Side-chain changes in a minibinder against a bacterial transcriptional regulator

The surface covered by the binder ran across two helices of the target, a bacterial transcriptional regulator, and onto a neighbouring pair of strands joined by a proline-rich loop. It mixed arginines, histidines and serines with small nonpolar patches. The binder, a helical protein of 94 residues, met it mainly through its fourth helix. All structures and binding effects described here were computed, and none was measured.

Target sequence: MANEICPVRDVIARISDKWSILSIYALGAYGKLRFSELIHKIDGISHRMLTVTLRNLEGDGYIKRTVYAEVPPRVDYELTELGRSLMQELSGIIGWAEKNGKEILAFRNKK

Starting binder sequence: NAIDFVEDTILLTGGLNKKAEKDLKKVFKKIRKALEDLEDDPSAKNGQAFDDAVEELLDFAEKNGQDKDQFHNYIGMIKYYALQEVPELAYFPQ

Predicted starting complex, target first:
Amino acid sequence: MANEICPVRDVIARISDKWSILSIYALGAYGKLRFSELIHKIDGISHRMLTVTLRNLEGDGYIKRTVYAEVPPRVDYELTELGRSLMQELSGIIGWAEKNGKEILAFRNKK
Amino acid sequence: NAIDFVEDTILLTGGLNKKAEKDLKKVFKKIRKALEDLEDDPSAKNGQAFDDAVEELLDFAEKNGQDKDQFHNYIGMIKYYALQEVPELAYFPQ
């Protein structure tokens, strides 16, 4: 079989970084957002990292970038149907982290 | 291109006095030079120099009473364009 395991690993690898997860979550939680709003909602992300992250998510079909010919111009980002399905799965993991975070931190800080 | 478009937009909508317009043109000259250098030699160093040049727009916005959120949006547009011109930017350390 030519690609027995590659789709799953590729999909996971491309979305498993902190910035991709946080970007999908922000768009799922707040809806359509501008670049400036994402910069403010994703603590610590650089402009280049956000741009790269959004370009990669757009390229994989998780988000849609819409340019409106206004003055000044407006660019909006939002989840696609595929991105919303991913967000649904991520929300479960985030909920688990919120529920278990104190216990995890307690183990980490035992020393 | 997006760099020319953003500069023109700021000049048209910013209510800038002549000194501020001169300062803006200097920032965009740096941005264009940094992009040319990056296009000629895609490297982490030139990528950082391009980032630094583009982000001078935030300092400009603060100094000249411009809408900082709108300038963040302009930066996003400029960097998105640069990724089209120099795809290697996606892979340099940040």

Each design was made from, and compared with, the best sequence so far, called the parent sequence. Changes always refer to binder residues.

The first design carried N73H in helix 4. Binder Asn73 had rested against target Arg34 and Ser36, hydrogen bonding to both the backbone and the side chain of the serine. For binding to the target, N73H was predicted to be very harmful. No reliable bound arrangement emerged, so there were no new contacts to read. A histidine ring was probably too bulky to reproduce the close hydrogen bonding of a short side chain.

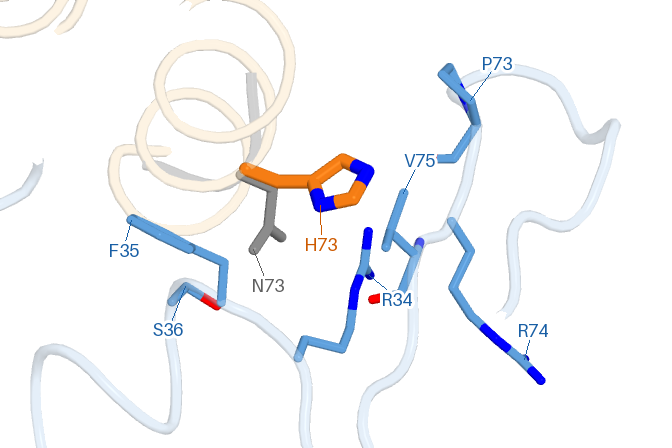
N73H laid onto the parent pose near target Arg34, Phe35 and Ser36, with the old side chain in gray, the new one in orange and target residues in blue. These views use one predicted model apiece and draw its polar contacts as dashes; only those that persist from model to model count as bonds in the text.

The next change, I75D, was also in helix 4, where binder Ile75 had lain against target His47. In the prediction, I75D strongly disfavored binding, and the binder could not be placed with confidence. Aspartate offers little nonpolar surface to a histidine ring, and stripping water from its charge is costly, which may explain the loss.

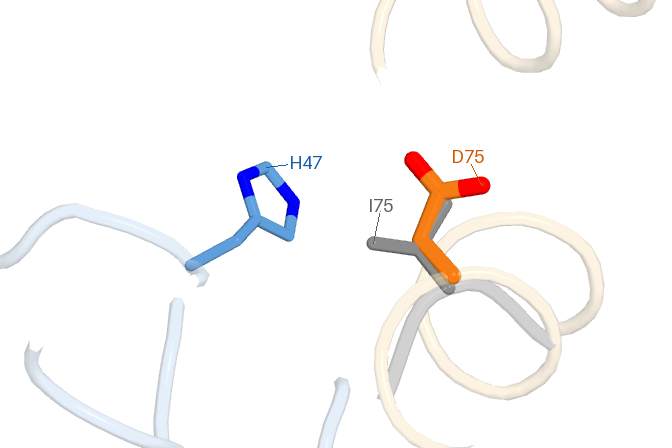
I75D laid onto the parent pose beside target His47.

D69Y replaced a helix 4 aspartate that had hydrogen bonded to target His40. Taken on its own, D69Y appeared to favor predicted binding, and it entered the parent sequence. The tyrosine settled against target Ser36 and Glu37, giving up the hydrogen bond, while binder Tyr80 lost touch with target Arg55. Added packing or the removal of a negative charge near Glu37 might have helped, but the contacts did not establish either cause.

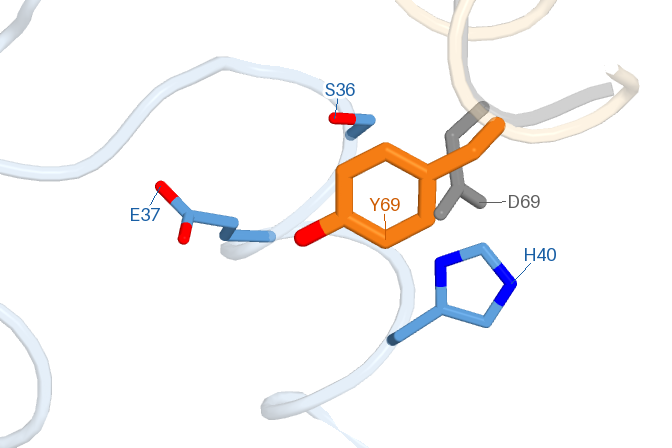
D69Y with target Ser36, Glu37 and His40.

D51Y moved to helix 3, where binder Asp51 had leaned on target Arg48 and formed a salt bridge with it. As I read the prediction, D51Y was a large loss for binding. The design had no dependable docked structure. Tyrosine removed the charge that paired with the arginine and added considerable bulk, and either could have been responsible.

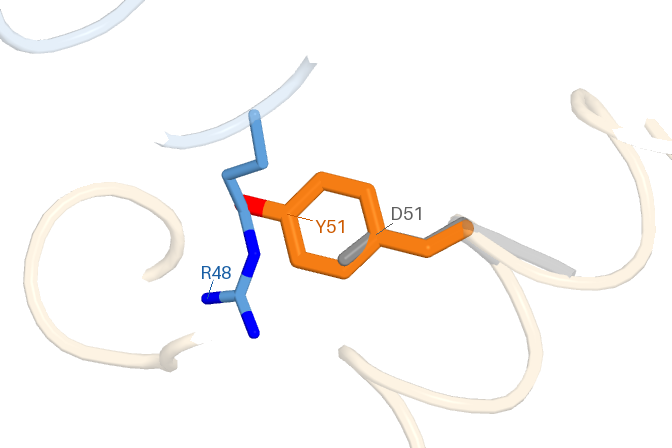
D51Y laid onto the parent pose beside target Arg48.

G76A added a methyl group in the middle of helix 4, where binder Gly76 had only grazed target Phe35 and Thr51. With G76A, the binder was predicted to rank far below the parent sequence, and its position on the target became uncertain. Alanine usually stabilizes a helix better than glycine, so crowding was the likelier explanation. A glycine with little contact of its own can be what lets two surfaces approach closely.

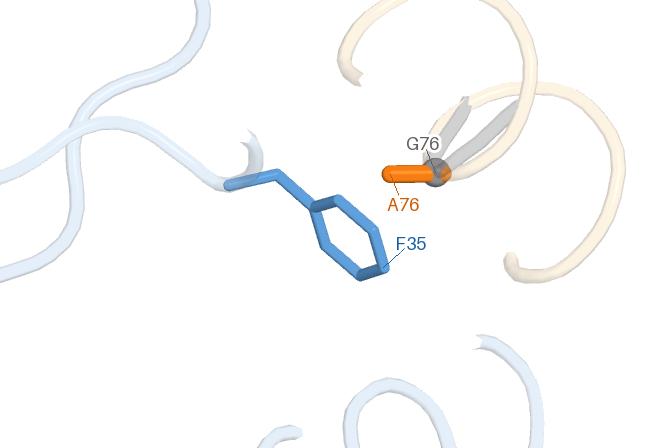
G76A laid onto the parent pose near target Phe35.

F5Y and T9W came together in helix 1. Binder Phe5 had rested on target Pro73, and binder Thr9 on target Pro72. The pair was predicted to be harmful to binding. Trp9 covered target Val71 and Pro72, but Tyr5 kept no consistent contact. Binder Gln70 also left target Pro72, while binder Glu55 reached target His47. The larger side chains may have disturbed the fit around the proline loop, though neither change could be blamed alone.

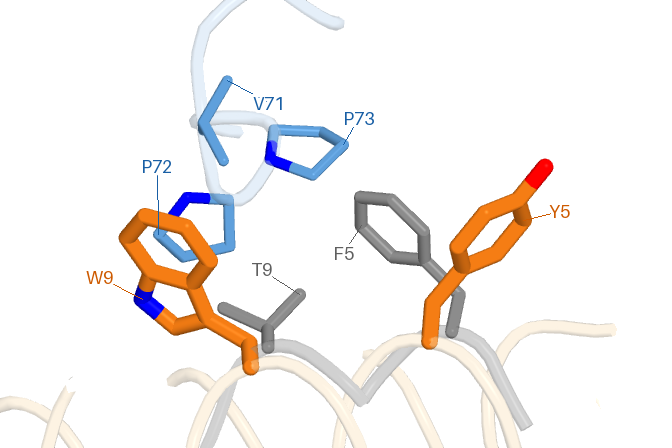
F5Y and T9W with target Val71, Pro72 and Pro73.

L89D altered helix 5, where binder Leu89 had lain against target Arg48 and hydrogen bonded to it through the backbone. This change strongly disfavored computed binding. Despite the opposite charges, Asp89 made no lasting contact with the arginine or any other target residue. Binder Phe92 replaced Ala90 against target Val52, and the hydrogen bonds from binder Pro93 and Gln94 to target Arg48 and Ser46, respectively, disappeared. A carboxylate here seemed to unsettle the whole end of the binder.

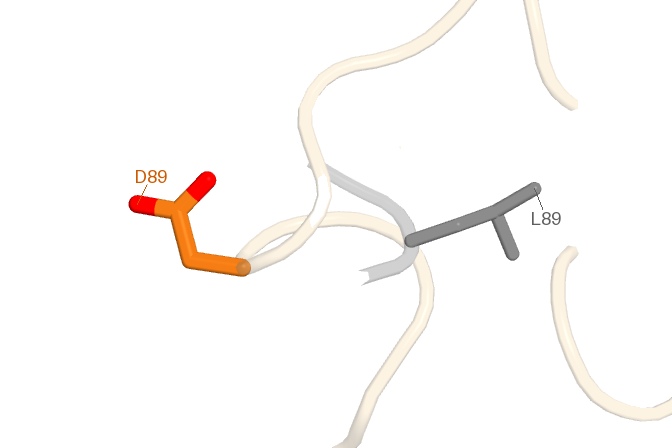
L89D with the earlier binder laid onto the new pose and no target residue close enough to draw.

N73D returned to the helix 4 asparagine that touched target Arg34 and hydrogen bonded to target Ser36. By itself, N73D appeared to favor binding in the prediction, and it joined D69Y in the parent sequence. Asp73 kept the hydrogen bonds to the serine and added a salt bridge to Arg34, although binder Pro93 lost its backbone bond to target Arg48. Unlike histidine, aspartate has nearly the shape of asparagine, so it probably supplied a complementary charge without upsetting a tight fit.

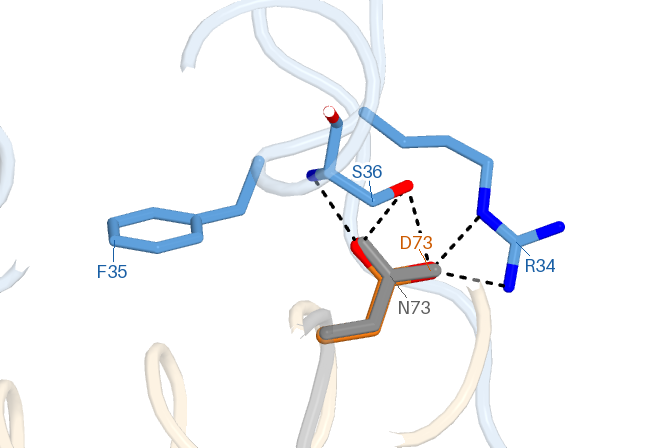
N73D with target Arg34, Phe35 and Ser36.

Y69D and Q70E then changed adjacent positions in helix 4. In the current parent sequence, binder Tyr69 lay on target Ser36 and His40, while binder Gln70 hydrogen bonded to target Arg34 and touched Pro72. The way I saw it, the pair was a non-event for predicted binding, and it was not kept. Asp69 touched Ser36 and regained its bond to His40, whereas Glu70 only brushed Pro72 and did not pair with Arg34. Binder Pro93 recovered its bond to target Arg48, but binder His72 and Asp73 lost packing on target His40 and Ser36, respectively. The changes may have offset each other, or tyrosine may have mattered less once Asp73 was present.

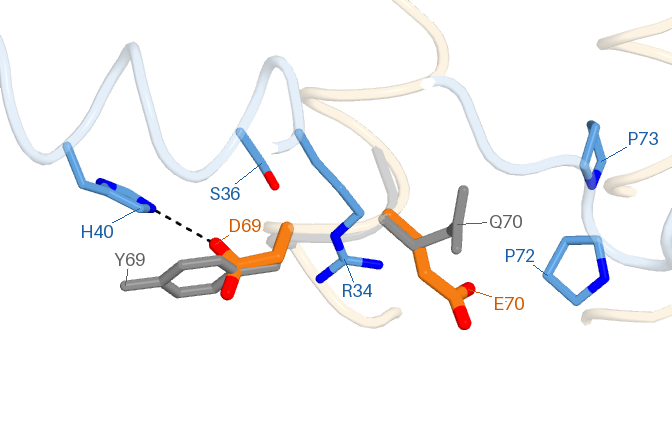
Y69D and Q70E with target Arg34, Ser36, His40 and Pro72.

Another design combined D51T in helix 3 with M77L in helix 4. Binder Asp51 had held the salt bridge to target Arg48, and binder Met77 had nestled against target Pro73 and Val75. With both changes, the binder was expected to rank far below the parent sequence, and no trustworthy complex was obtained. Losing the salt bridge was a plausible cause, as with D51Y, but branched leucine might also have fitted poorly where flexible methionine had been.

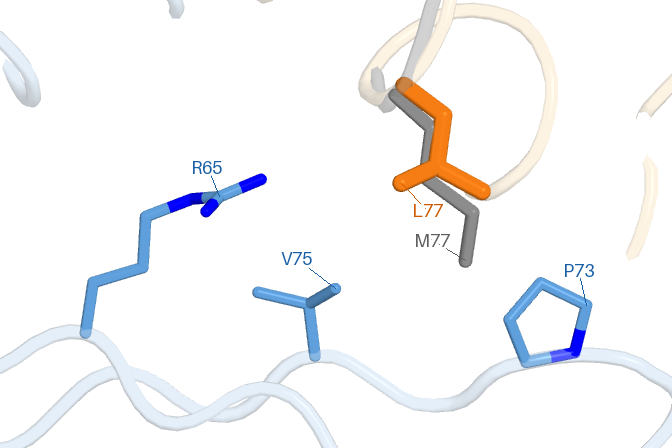
M77L near target Arg65, Pro73 and Val75.

D51Y was next paired with E55N, a turn further along helix 3. Binder Asp51 had paired with target Arg48, and binder Glu55 had hydrogen bonded to target His47. For binding to the target, the combination was predicted to be very harmful, again leaving no convincing bound structure. D51Y alone had done similar damage in an earlier parent sequence, so this said little about E55N except that it provided no rescue.

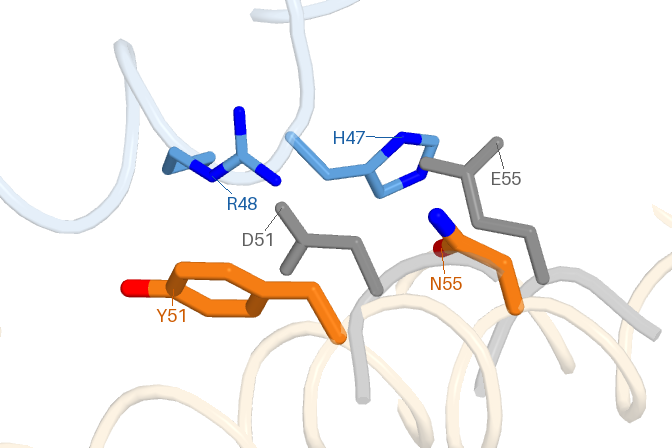
D51Y and E55N with target His47 and Arg48.

T13V exchanged a hydroxyl for a methyl group in helix 1, where binder Thr13 had scarcely reached target Val71. The change had a neutral influence on predicted binding and was not carried forward. Val13 made the same glancing contact, probably too slight for its polarity to matter.

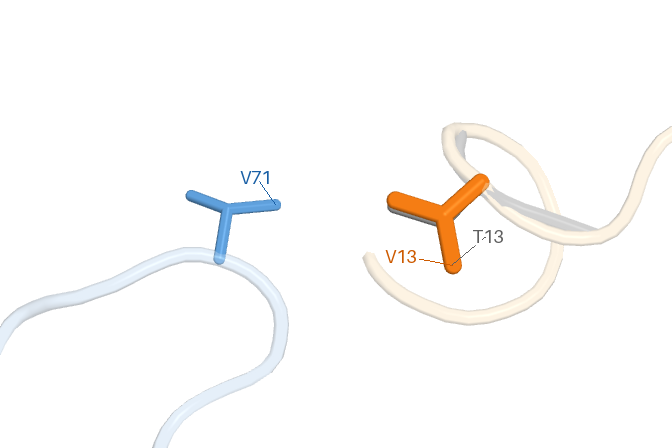
T13V beside target Val71.

Y69T put a small polar residue in place of the binder tyrosine lying on target Ser36 and His40. Taken on its own, Y69T appeared binding-neutral in the prediction, and tyrosine stayed. Thr69 only skimmed Ser36, and binder His72 lost contact with target His40. That this cost nothing apparent suggested that ring packing was dispensable here, and so an incomplete explanation for the earlier gain from D69Y.

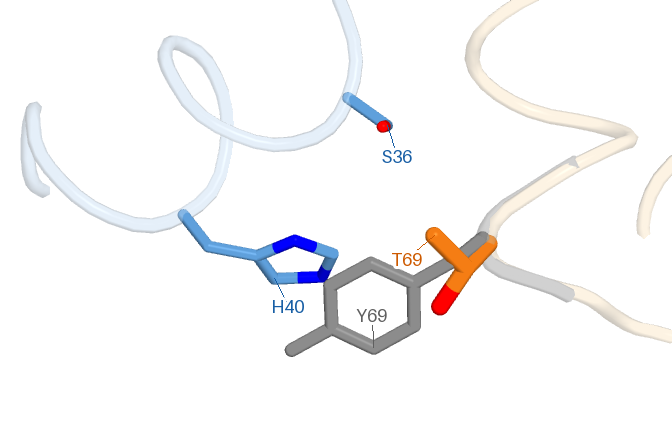
Y69T with target Ser36 and His40.

Y69F removed just the hydroxyl from the same tyrosine, which rested on target Ser36 and His40. To my eye, Y69F was a non-event for computed binding, and the parent sequence was retained. Phe69 covered both residues and target Glu37 as well. The hydroxyl seemed unnecessary, consistent with a tolerant position.

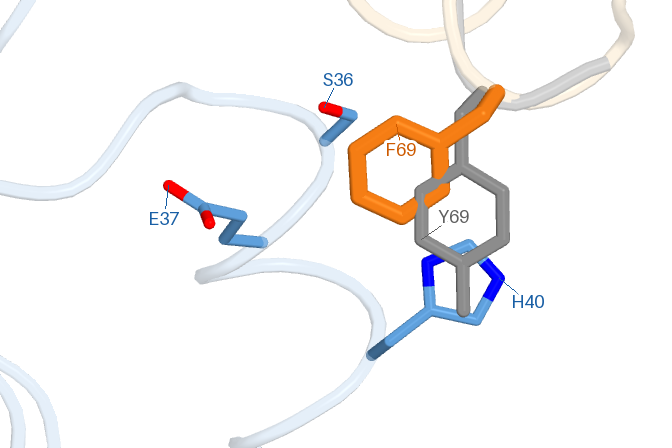
Y69F with target Ser36, Glu37 and His40.

K79Y in helix 4 was combined with F92L in the terminal loop. Binder Lys79 had lain along target His47 and Thr51, while binder Phe92 had hardly met target Arg48. With these changes, the binder was predicted to rank above the parent sequence, and both were kept. Tyr79 spread across target His47, Arg48 and Thr51, and the backbone of Leu92 hydrogen bonded to Arg48. Binder His72 gained contact with target Ile39, as did binder Tyr80 with target Thr51. Binder Asp51 stopped packing on Arg48 but retained its salt bridge. Replacing a positive charge with a ring may have suited this basic patch, and leucine may have let the tail settle, but their contributions could not be separated.

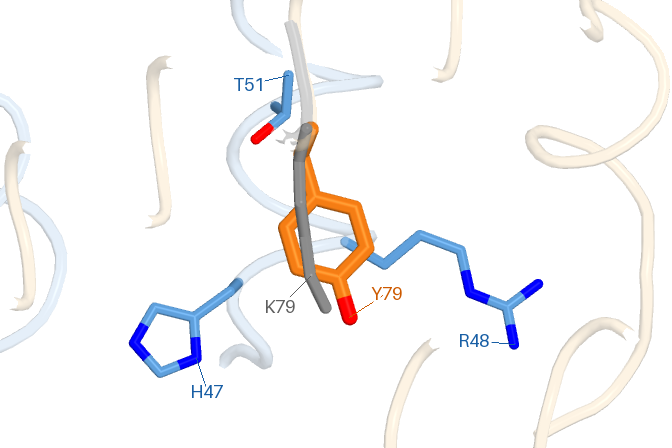
K79Y with target His47, Arg48 and Thr51.

L89A shortened the helix 5 leucine that touched target Arg48 and bonded to it through the backbone. For binding to the target, L89A was predicted to be inconsequential, and it was not adopted. Ala89 lost the packing but preserved the backbone bond. Binder Asp51 and Pro93 regained their packing and backbone bond, respectively, with Arg48, while binder Tyr80 left target Thr51. The earlier damage from L89D therefore probably came from introducing aspartate more than from losing leucine's bulk.

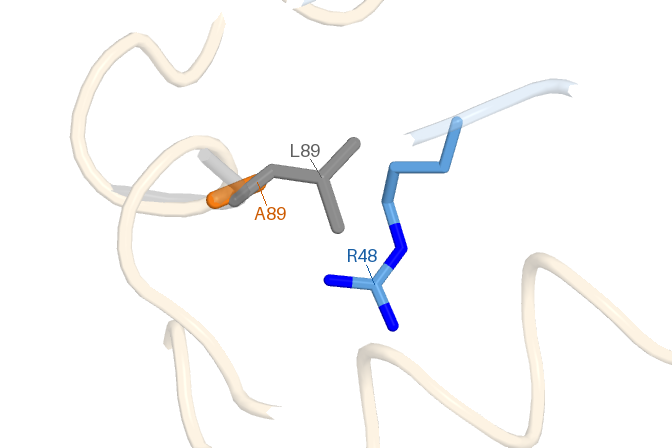
L89A beside target Arg48.

The best design overall carried D69Y, N73D, K79Y and F92L. It was predicted to bind far better than the starting design, with a confidently modelled interface.

Final binder sequence: NAIDFVEDTILLTGGLNKKAEKDLKKVFKKIRKALEDLEDDPSAKNGQAFDDAVEELLDFAEKNGQDKYQFHDYIGMIYYYALQEVPELAYLPQ

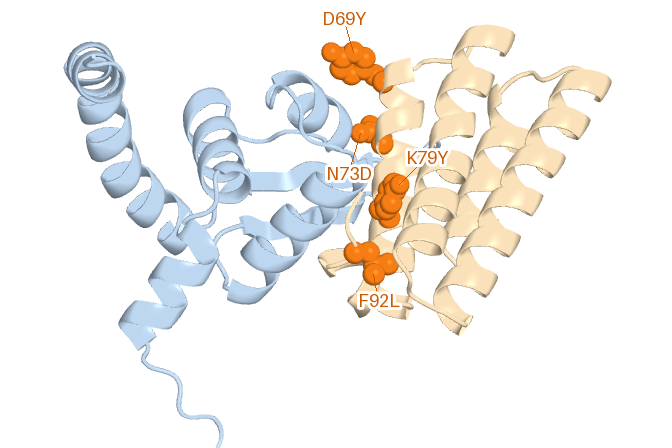
The final complex, with the target in pale blue, the binder in pale orange and side chains that differ from the start as orange spheres.

The predictions favored a binder that answered two target arginines with well-placed aspartates. Binder Asp73 paired with target Arg34 while bonding to Ser36, and binder Asp51 paired with target Arg48, which also met backbone groups at binder positions 89 and 92. Between these anchors, the predictions favored glycine at binder position 76, nonpolar Ile75 against target His47, and Tyr79 over the same patch, the last tested only together with Leu92. Binder Phe5, Thr9, Tyr74 and Met77 covered the target's proline loop, while binder Tyr80 and Leu83 covered target Thr51 and Arg55, although none of these was changed in isolation.

Binder position 13 tolerated valine, position 69 threonine or phenylalanine, and position 89 alanine. The predictions argued against a ring at binder position 73, even a methyl group at 76, enlarging 5 and 9 together, and giving up Asp51. They also disfavored aspartate at 75 or 89, so on this basic surface a negative charge seemed useful only where the geometry let it meet a partner.